The surface this antibody Fv covers is mostly helical, with charged and polar side chains interspersed among a few nonpolar ones, and a short strand and some loops along its edge. It belongs to a bacterial DUF4160 domain-containing protein. All structures and binding effects described here come from computation, and none has been measured.

Target sequence: MPTVLRVGPYRFFFYAGDYDEPPHIHVERESRTAKLWHDPVRLERSGGFSRAETQKIGRLVEQHKASLLRSWDEFFND

Starting Fv: VH: EVQLEQSGAELMKPGASVKISCKATGYSVTKRLTEWIKQRPGHSLEWIGEIYAYTGSIYYNEKVKGKVTFTADASSNTAYMQLSSLTSEDSAVYYCARLGIKGDYWGQGTTLTVSS VL: DIELTQSPATLSVTPGDSVSLSCRASQSINNFLHWYQQKSHESPRLLIKYASTLESGIPSRFSGSGSGTDFTLSINSVETEDFGVYFCQQLYMNTLTFGGGTKLDIK

The predicted pose of the binder on its target:
Amino acid sequence: MPTVLRVGPYRFFFYAGDYDEPPHIHVERESRTAKLWHDPVRLERSGGFSRAETQKIGRLVEQHKASLLRSWDEFFND
Amino acid sequence: EVQLEQSGAELMKPGASVKISCKATGYSVTKRLTEWIKQRPGHSLEWIGEIYAYTGSIYYNEKVKGKVTFTADASSNTAYMQLSSLTSEDSAVYYCARLGIKGDYWGQGTTLTVSS
Amino acid sequence: DIELTQSPATLSVTPGDSVSLSCRASQSINNFLHWYQQKSHESPRLLIKYASTLESGIPSRFSGSGSGTDFTLSINSVETEDFGVYFCQQLYMNTLTFGGGTKLDIK
């Protein structure tokens, strides 16, 4: 599971098997995880994050949206 | 044999609009990111923005918001950048590029000259 | 926007010299920095990815180092084909930013 980005306590990553899905990102903090679609940015699944924290994660994904999409494209489309 | 072939040089008058094309070979242009970069003579590279047509994601540099429009056409495998309301500050070489882990691919550049 | 400041603006060297080019970011960009070479009348060429990863096909005399805000491109034993302009580029957040460039000239 390659790490794409670290921001504060959050690790952003994707699974190697995800290439046949639309662009998305997985986020983890300790034992908590979330999956968000890239365009539009929206929560697909949360495991353990509060509503307030998922909103914060969504804002972080928006701030890094282009960087995360570039990483997806580099990893899966090369 | 990935290649990006851009349209030829343009000589334009102030106030006009121009559309620069970037034809991809060796991959589907709508399934990869396309970057657009400007370079004025004697100046550094300036990022204009990017398009990922597969998802419809488009980003413009705030400095060019309202001046530039990106599109892409799957049937011709071509990305386009339209510049409007041209001024002499738009005179530059414009590049399209596909950036990737296994290498960057850049178009040859399109020179735009805006003069009265 | 994240600003990149390159120094020096120009380096004049003799083939065989070793050189270091500096790029400084206005905020931490982790290792999200690429180095490009541009020769006269050519498109830019990627040399170094993510601060230190040498691009395939680039001679091993090129190397990159740094993280956070301070980055260095090194060329061991400059060859005549290395003269041109070198740009750093960041890709950390939603925008790409290029440095002002360092021109490597023959002395």

Residues are numbered sequentially along each chain, not by an antibody scheme. Binder residues are marked VH or VL, and unmarked ones belong to the target.

At the start, the third loop of VL lies along the helical stretch from E62 to R70, while VL F32 touches L5 on the strand. VH E35 and VH E50 form salt bridges with R70, and VH R32 pairs with the acidic D73 and D78. Each design is made from the incumbent, the best so far, and compared with it.

The first design, VH L99->Y, ranks about the same as the starting Fv. Leucine at this position in the third VH loop only grazes D73 and E74, and the larger tyrosine does no more. Small gains and losses elsewhere have no evident net effect. The position seems to have room for a ring without offering it a partner, and the starting Fv remains the incumbent.

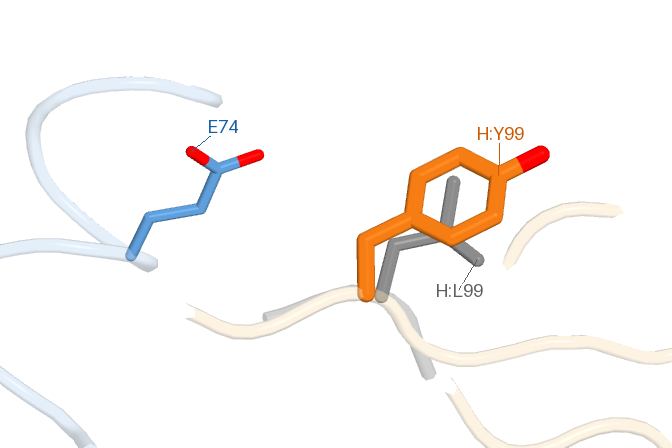
VH L99->Y near the target's E74, with the old side chain in gray, the new one in orange and target residues in blue. Throughout, dashed lines are the polar contacts of just the one model drawn; only those that persist from model to model count as bonds in the text.

VL Y50->I + VL N94->T is predicted to diminish binding severely. In the incumbent, VL Y50 hydrogen-bonds to E74, and VL N94 lies against H64 and A66 while bonding to the backbone of E62, Q63, K65 and A66. Isoleucine has no hydroxyl, and threonine is shorter than asparagine and lacks its amide, so both interactions are plausibly disrupted. The variant cannot be placed reliably on the target, however, and the blame cannot be divided. The pair is discarded.

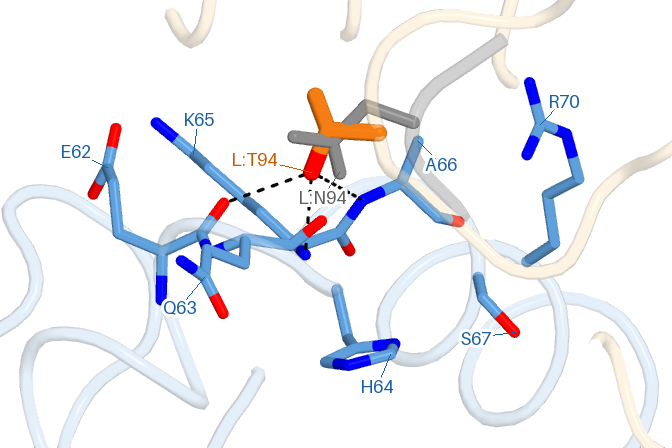
The VL N94->T site, with the target's E62 through S67 and R70.

With VH Y52->M + VL M93->G, the ranking hardly moves. Methionine at VH 52 keeps the tyrosine's contact with L69 and also reaches D73. Glycine at VL 93 gives up contact with Q63 and H64 and a main-chain hydrogen bond to S67, but its backbone still binds R70. Either the changes offset each other or neither original side chain is crucial. The incumbent stays.

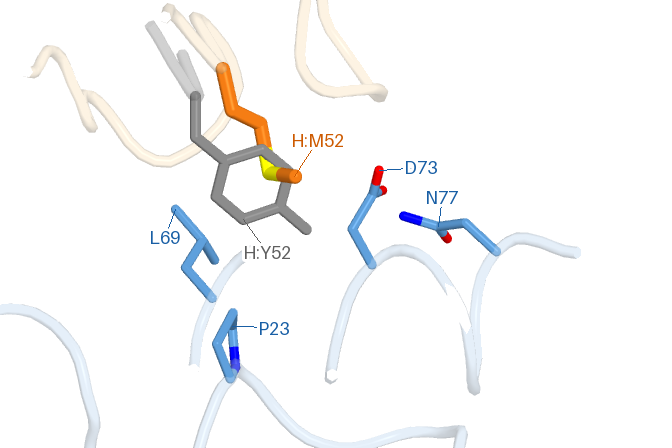
VH Y52->M among the target's P23, L69, D73 and N77.

VH T55->Q is predicted to be harmless, though no help. Threonine in the second VH loop rests against P23, and glutamine does the same without finding a partner for its amide. A few contacts made by VL L91 and VL M93 lapse at no apparent cost. The replacement is not kept.

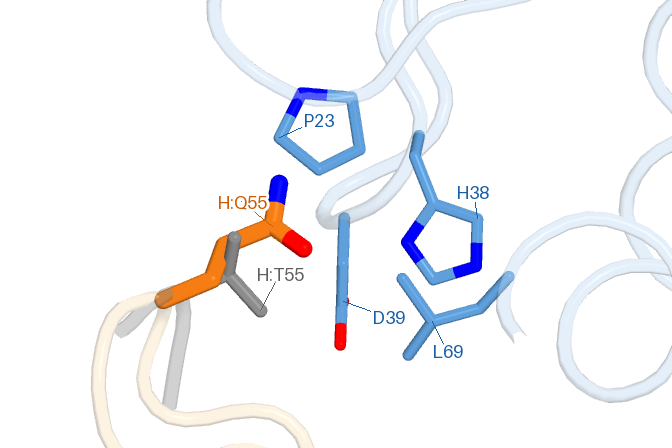
VH T55->Q with the target's P23, H38, D39 and L69.

The design carrying VL L96->I ranks better. Both isomers lie against R70, so this position in the third VL loop keeps its partner and its hydrophobic character. Branching closer to the backbone may fit the arginine better or steady the loop, but the contacts do not establish why. The only new one, a hydrogen bond from VH T55 to D39, is on the other chain. This design becomes the incumbent.

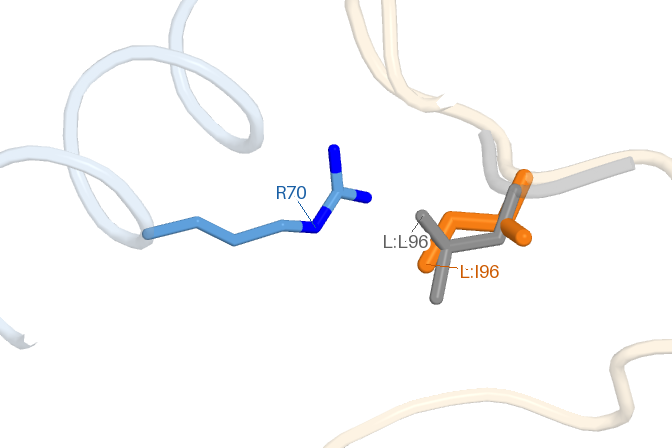
VL L96->I beside the target's R70.

VH L33->Q + VH K102->Y ranks far worse. VH L33 had been lying against R70 and D73, while VH K102 touched D78 and bound it through the backbone. Glutamine puts a polar group into a nonpolar contact, and tyrosine removes a positive charge beside an acidic residue. Either could be damaging, but with no dependable model of this complex, both explanations are conjecture. Neither replacement is retained.

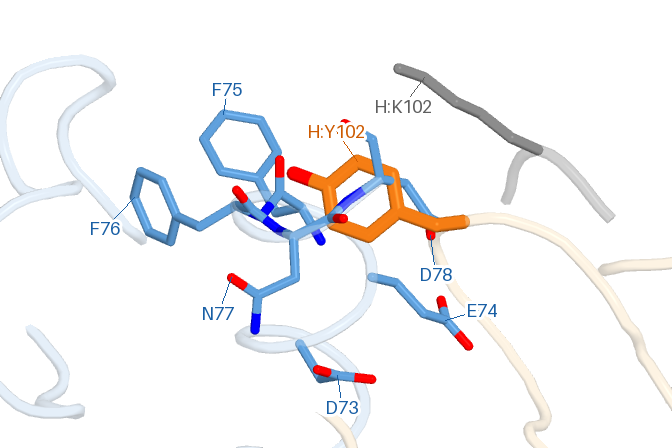
VH K102->Y, laid onto the earlier design's pose, with the target's D73 through D78.

For VH T30->I, predicted binding is essentially unchanged. Neither residue makes lasting contact with the target from this spot in the first VH loop, so the added hydrophobic surface has nothing to meet. The bond between VH T55 and D39 disappears, which suggests that it contributes little. The incumbent is unchanged.

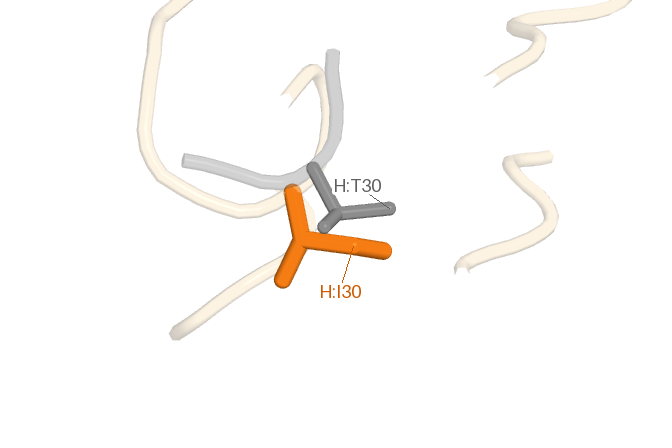
VH T30->I, with no target residue close enough to be drawn.

VL F32->K + VL M93->S is predicted to boost binding. Phenylalanine at VL 32 touched L5, whereas lysine hydrogen-bonds to the backbone of V4 and to S71, linking the strand and the helix. Serine at VL 93 sheds the same contacts that glycine did and keeps the backbone bond to R70. Elsewhere, VH Y52 shifts from L69 to D73 and VL Y50 settles against E74. The long, hydrogen-bonding lysine is an appealing explanation, but neither replacement is tested alone. Both join VL I96 in the new incumbent.

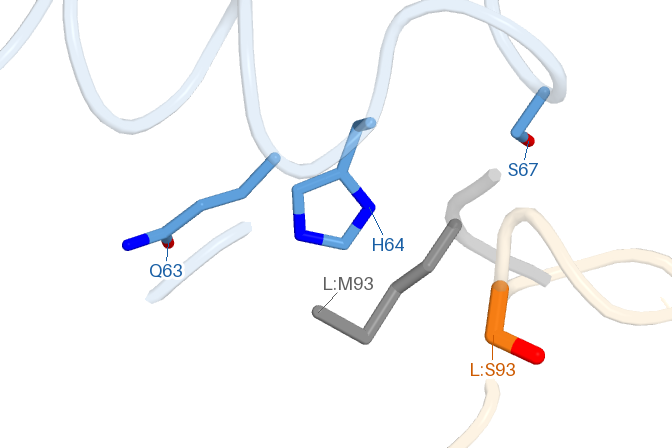
VL M93->S alongside the target's Q63, H64 and S67.

VH K31->H + VL K49->Y leaves the ranking about where it was. At VH 31, lysine and histidine alike merely skirt D73 and N77. In the framework, VL K49 has a marginal contact with E74 that tyrosine does not maintain. Losing these lysines near an acidic surface appears to cost little, probably because neither is closely paired with it. The replacements are set aside.

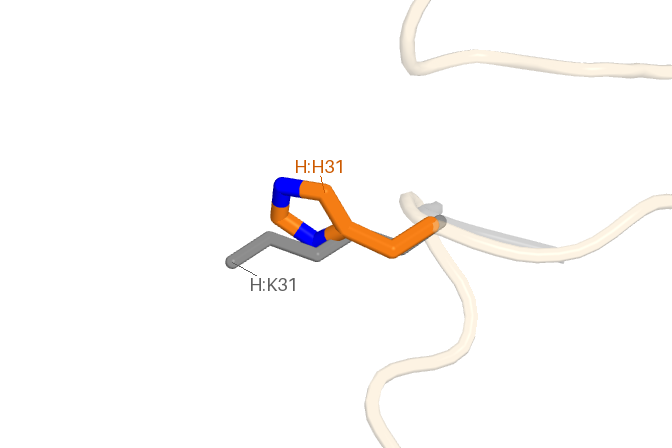
VH K31->H, shown alone because no target residue lies near enough.

The combination VH L33->I + VH L99->H is predicted to be helpful. Isoleucine at VH 33 preserves the leucine's contacts with R70 and D73, extends to L69 and adds a hydrogen bond from its backbone to D73. VH Y52 moves back from D73 to L69. At VH 99, neither leucine nor histidine engages the target consistently. The contacts therefore point to a closer fit of VH I33 against the helix, although an indirect effect of the histidine cannot be excluded. The incumbent now includes both.

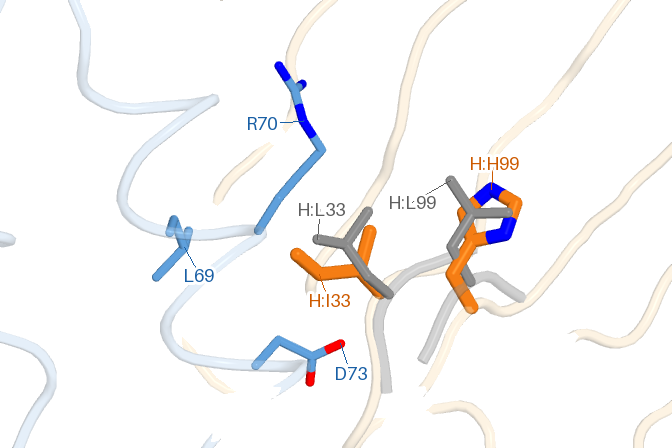
VH L33->I + VH L99->H, with the target's L69, R70 and D73.

VH I101->L makes no clear difference to predicted binding. Leucine in the third VH loop keeps the contact with E74 and the backbone hydrogen bond to D78, losing only the isoleucine's contact with F75. That contact seems dispensable, and either aliphatic shape will serve. Isoleucine stays.

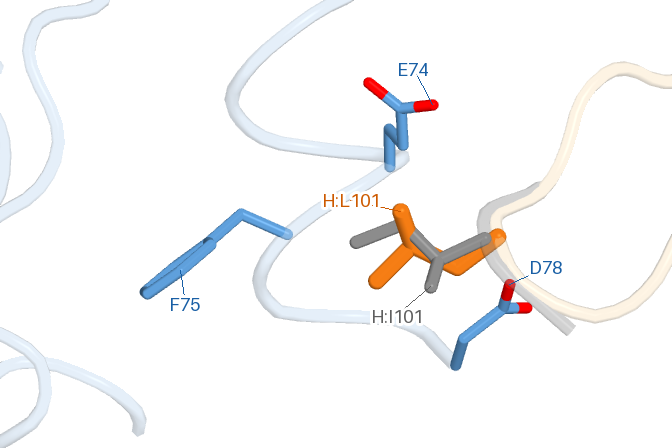
VH I101->L next to the target's E74, F75 and D78.

VH R32->G + VH E35->V ranks worse than the incumbent. The arginine forms salt bridges with D73 and D78, and it both lies against N77 and bonds to its backbone. Glycine retains only a faint contact with D73. VH E35 is by now only marginally in touch with R70, and valine makes no lasting contact. VH R98 picks up a salt bridge to D73, evidently without making up the deficit. Loss of the arginine is the likelier cause, though this pair cannot prove it, and the design is dropped.

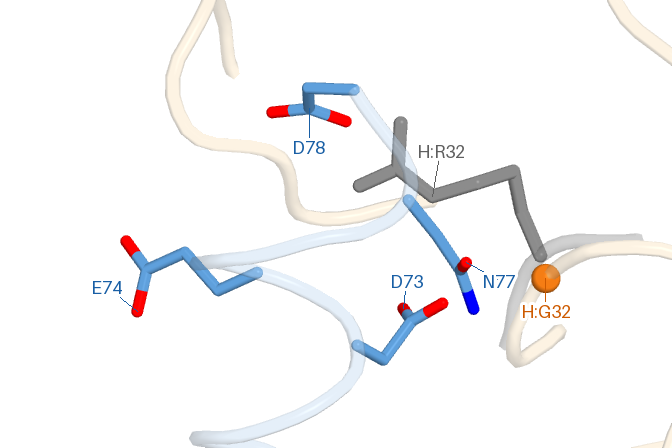
VH R32->G facing the target's D73, E74, N77 and D78.

On its own, VH R32->Y is predicted to be harmful. Tyrosine still touches N77 and hydrogen-bonds to its backbone, but the salt bridges to D73 and D78 are gone. This isolates the position and, together with the glycine variant, suggests that bulk and hydrogen bonding cannot substitute for positive charge here. The incumbent keeps its arginine.

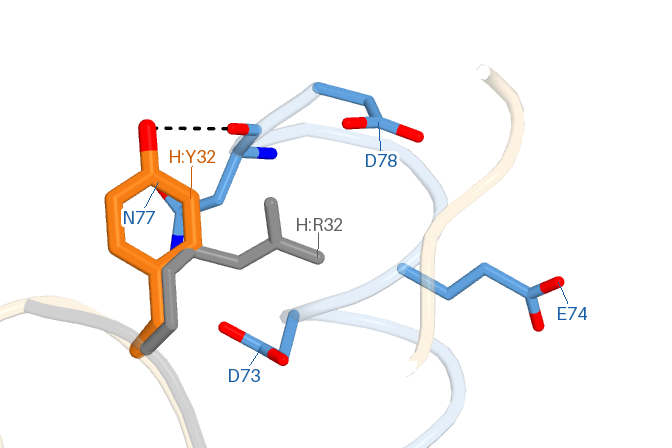
VH R32->Y with the target's D73, E74, N77 and D78.

The design with VH I101->L + VL E55->M ranks level with the incumbent. Leucine again keeps E74 and the backbone bond to D78 while losing F75, and this time it also lies against D78. VL 55 stays out of regular contact as either residue. VL K49 gains a salt bridge to E74, but VH K102 loses its hold on D78, and these shifts may cancel. The pair is not carried forward.

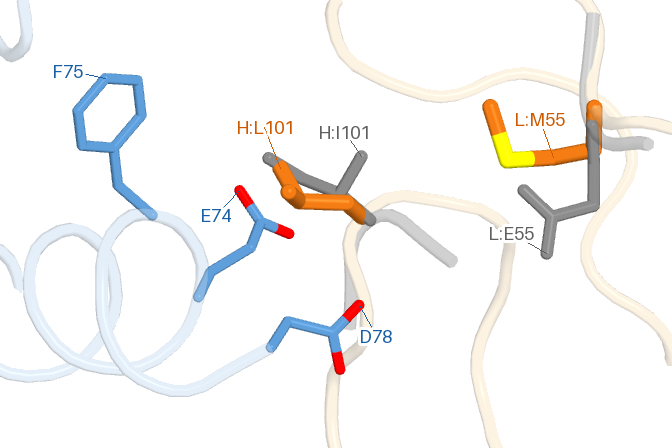
VH I101->L + VL E55->M, with the target's E74, F75 and D78.

VH Y54->K + VL L91->D is predicted neither to boost nor to diminish binding. Neither residue at VH 54 has a stable partner on the target. VL 91 binds S67 through its backbone, which aspartate supplies as well as leucine does. The new negative charge forms no salt bridge with nearby R70, and the incumbent stands.

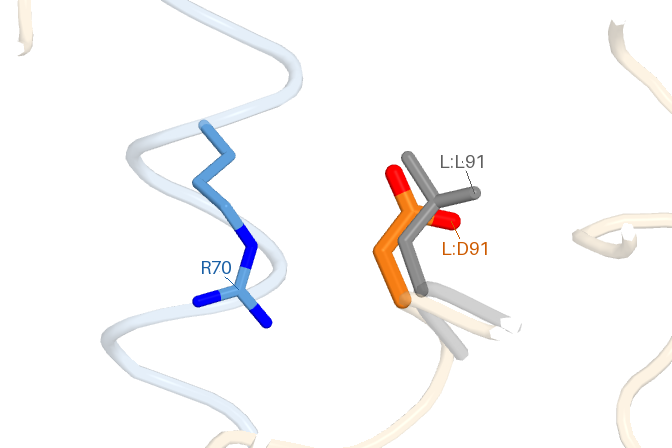
VL L91->D near the target's R70.

The best design overall carries VH L33->I + VH L99->H + VL F32->K + VL M93->S + VL L96->I. It ranks far better than the start, although confidence in its predicted interface is only moderate.

Final Fv: VH: EVQLEQSGAELMKPGASVKISCKATGYSVTKRITEWIKQRPGHSLEWIGEIYAYTGSIYYNEKVKGKVTFTADASSNTAYMQLSSLTSEDSAVYYCARHGIKGDYWGQGTTLTVSS VL: DIELTQSPATLSVTPGDSVSLSCRASQSINNKLHWYQQKSHESPRLLIKYASTLESGIPSRFSGSGSGTDFTLSINSVETEDFGVYFCQQLYSNTITFGGGTKLDIK

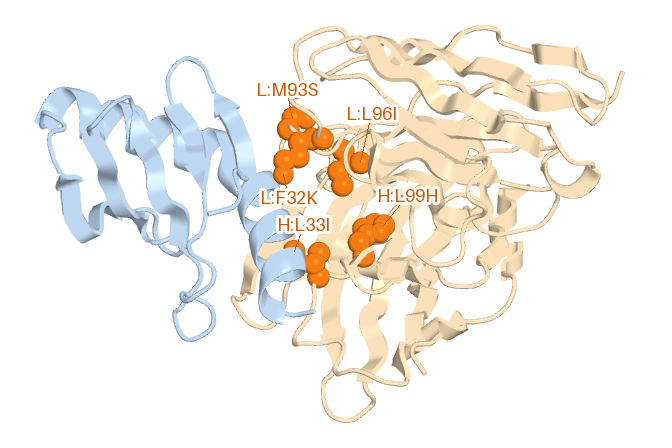
The final complex, with the target in pale blue, the binder in pale orange and side chains that differ from the start as orange spheres.

For this target, the predictions favor positive charge at the acidic end of the site, where VH R32 bridges D73 and D78, supported by VH R98 and VH K102 at D78. Around R70 they favor isoleucine at VL 96 and, on the evidence of a paired replacement, at VH 33, with VH E50 supplying the countercharge. At the strand edge, the preferred design has lysine at VL 32 bonding to V4 and S71, accompanied by serine at VL 93. It also retains the amide of VL N94 against the helical backbone, the hydroxyl of VL Y50 at E74 and an aliphatic residue at VH 101.

The predictions argue against removing the charge at VH 32, and strongly against VL Y50->I + VL N94->T and VH L33->Q + VH K102->Y, whose members are judged only as pairs. They offer little reward for the replacements tried at peripheral positions such as VH 30, 31 and 54, and favor side chains whose shape and polarity match a partner already within reach.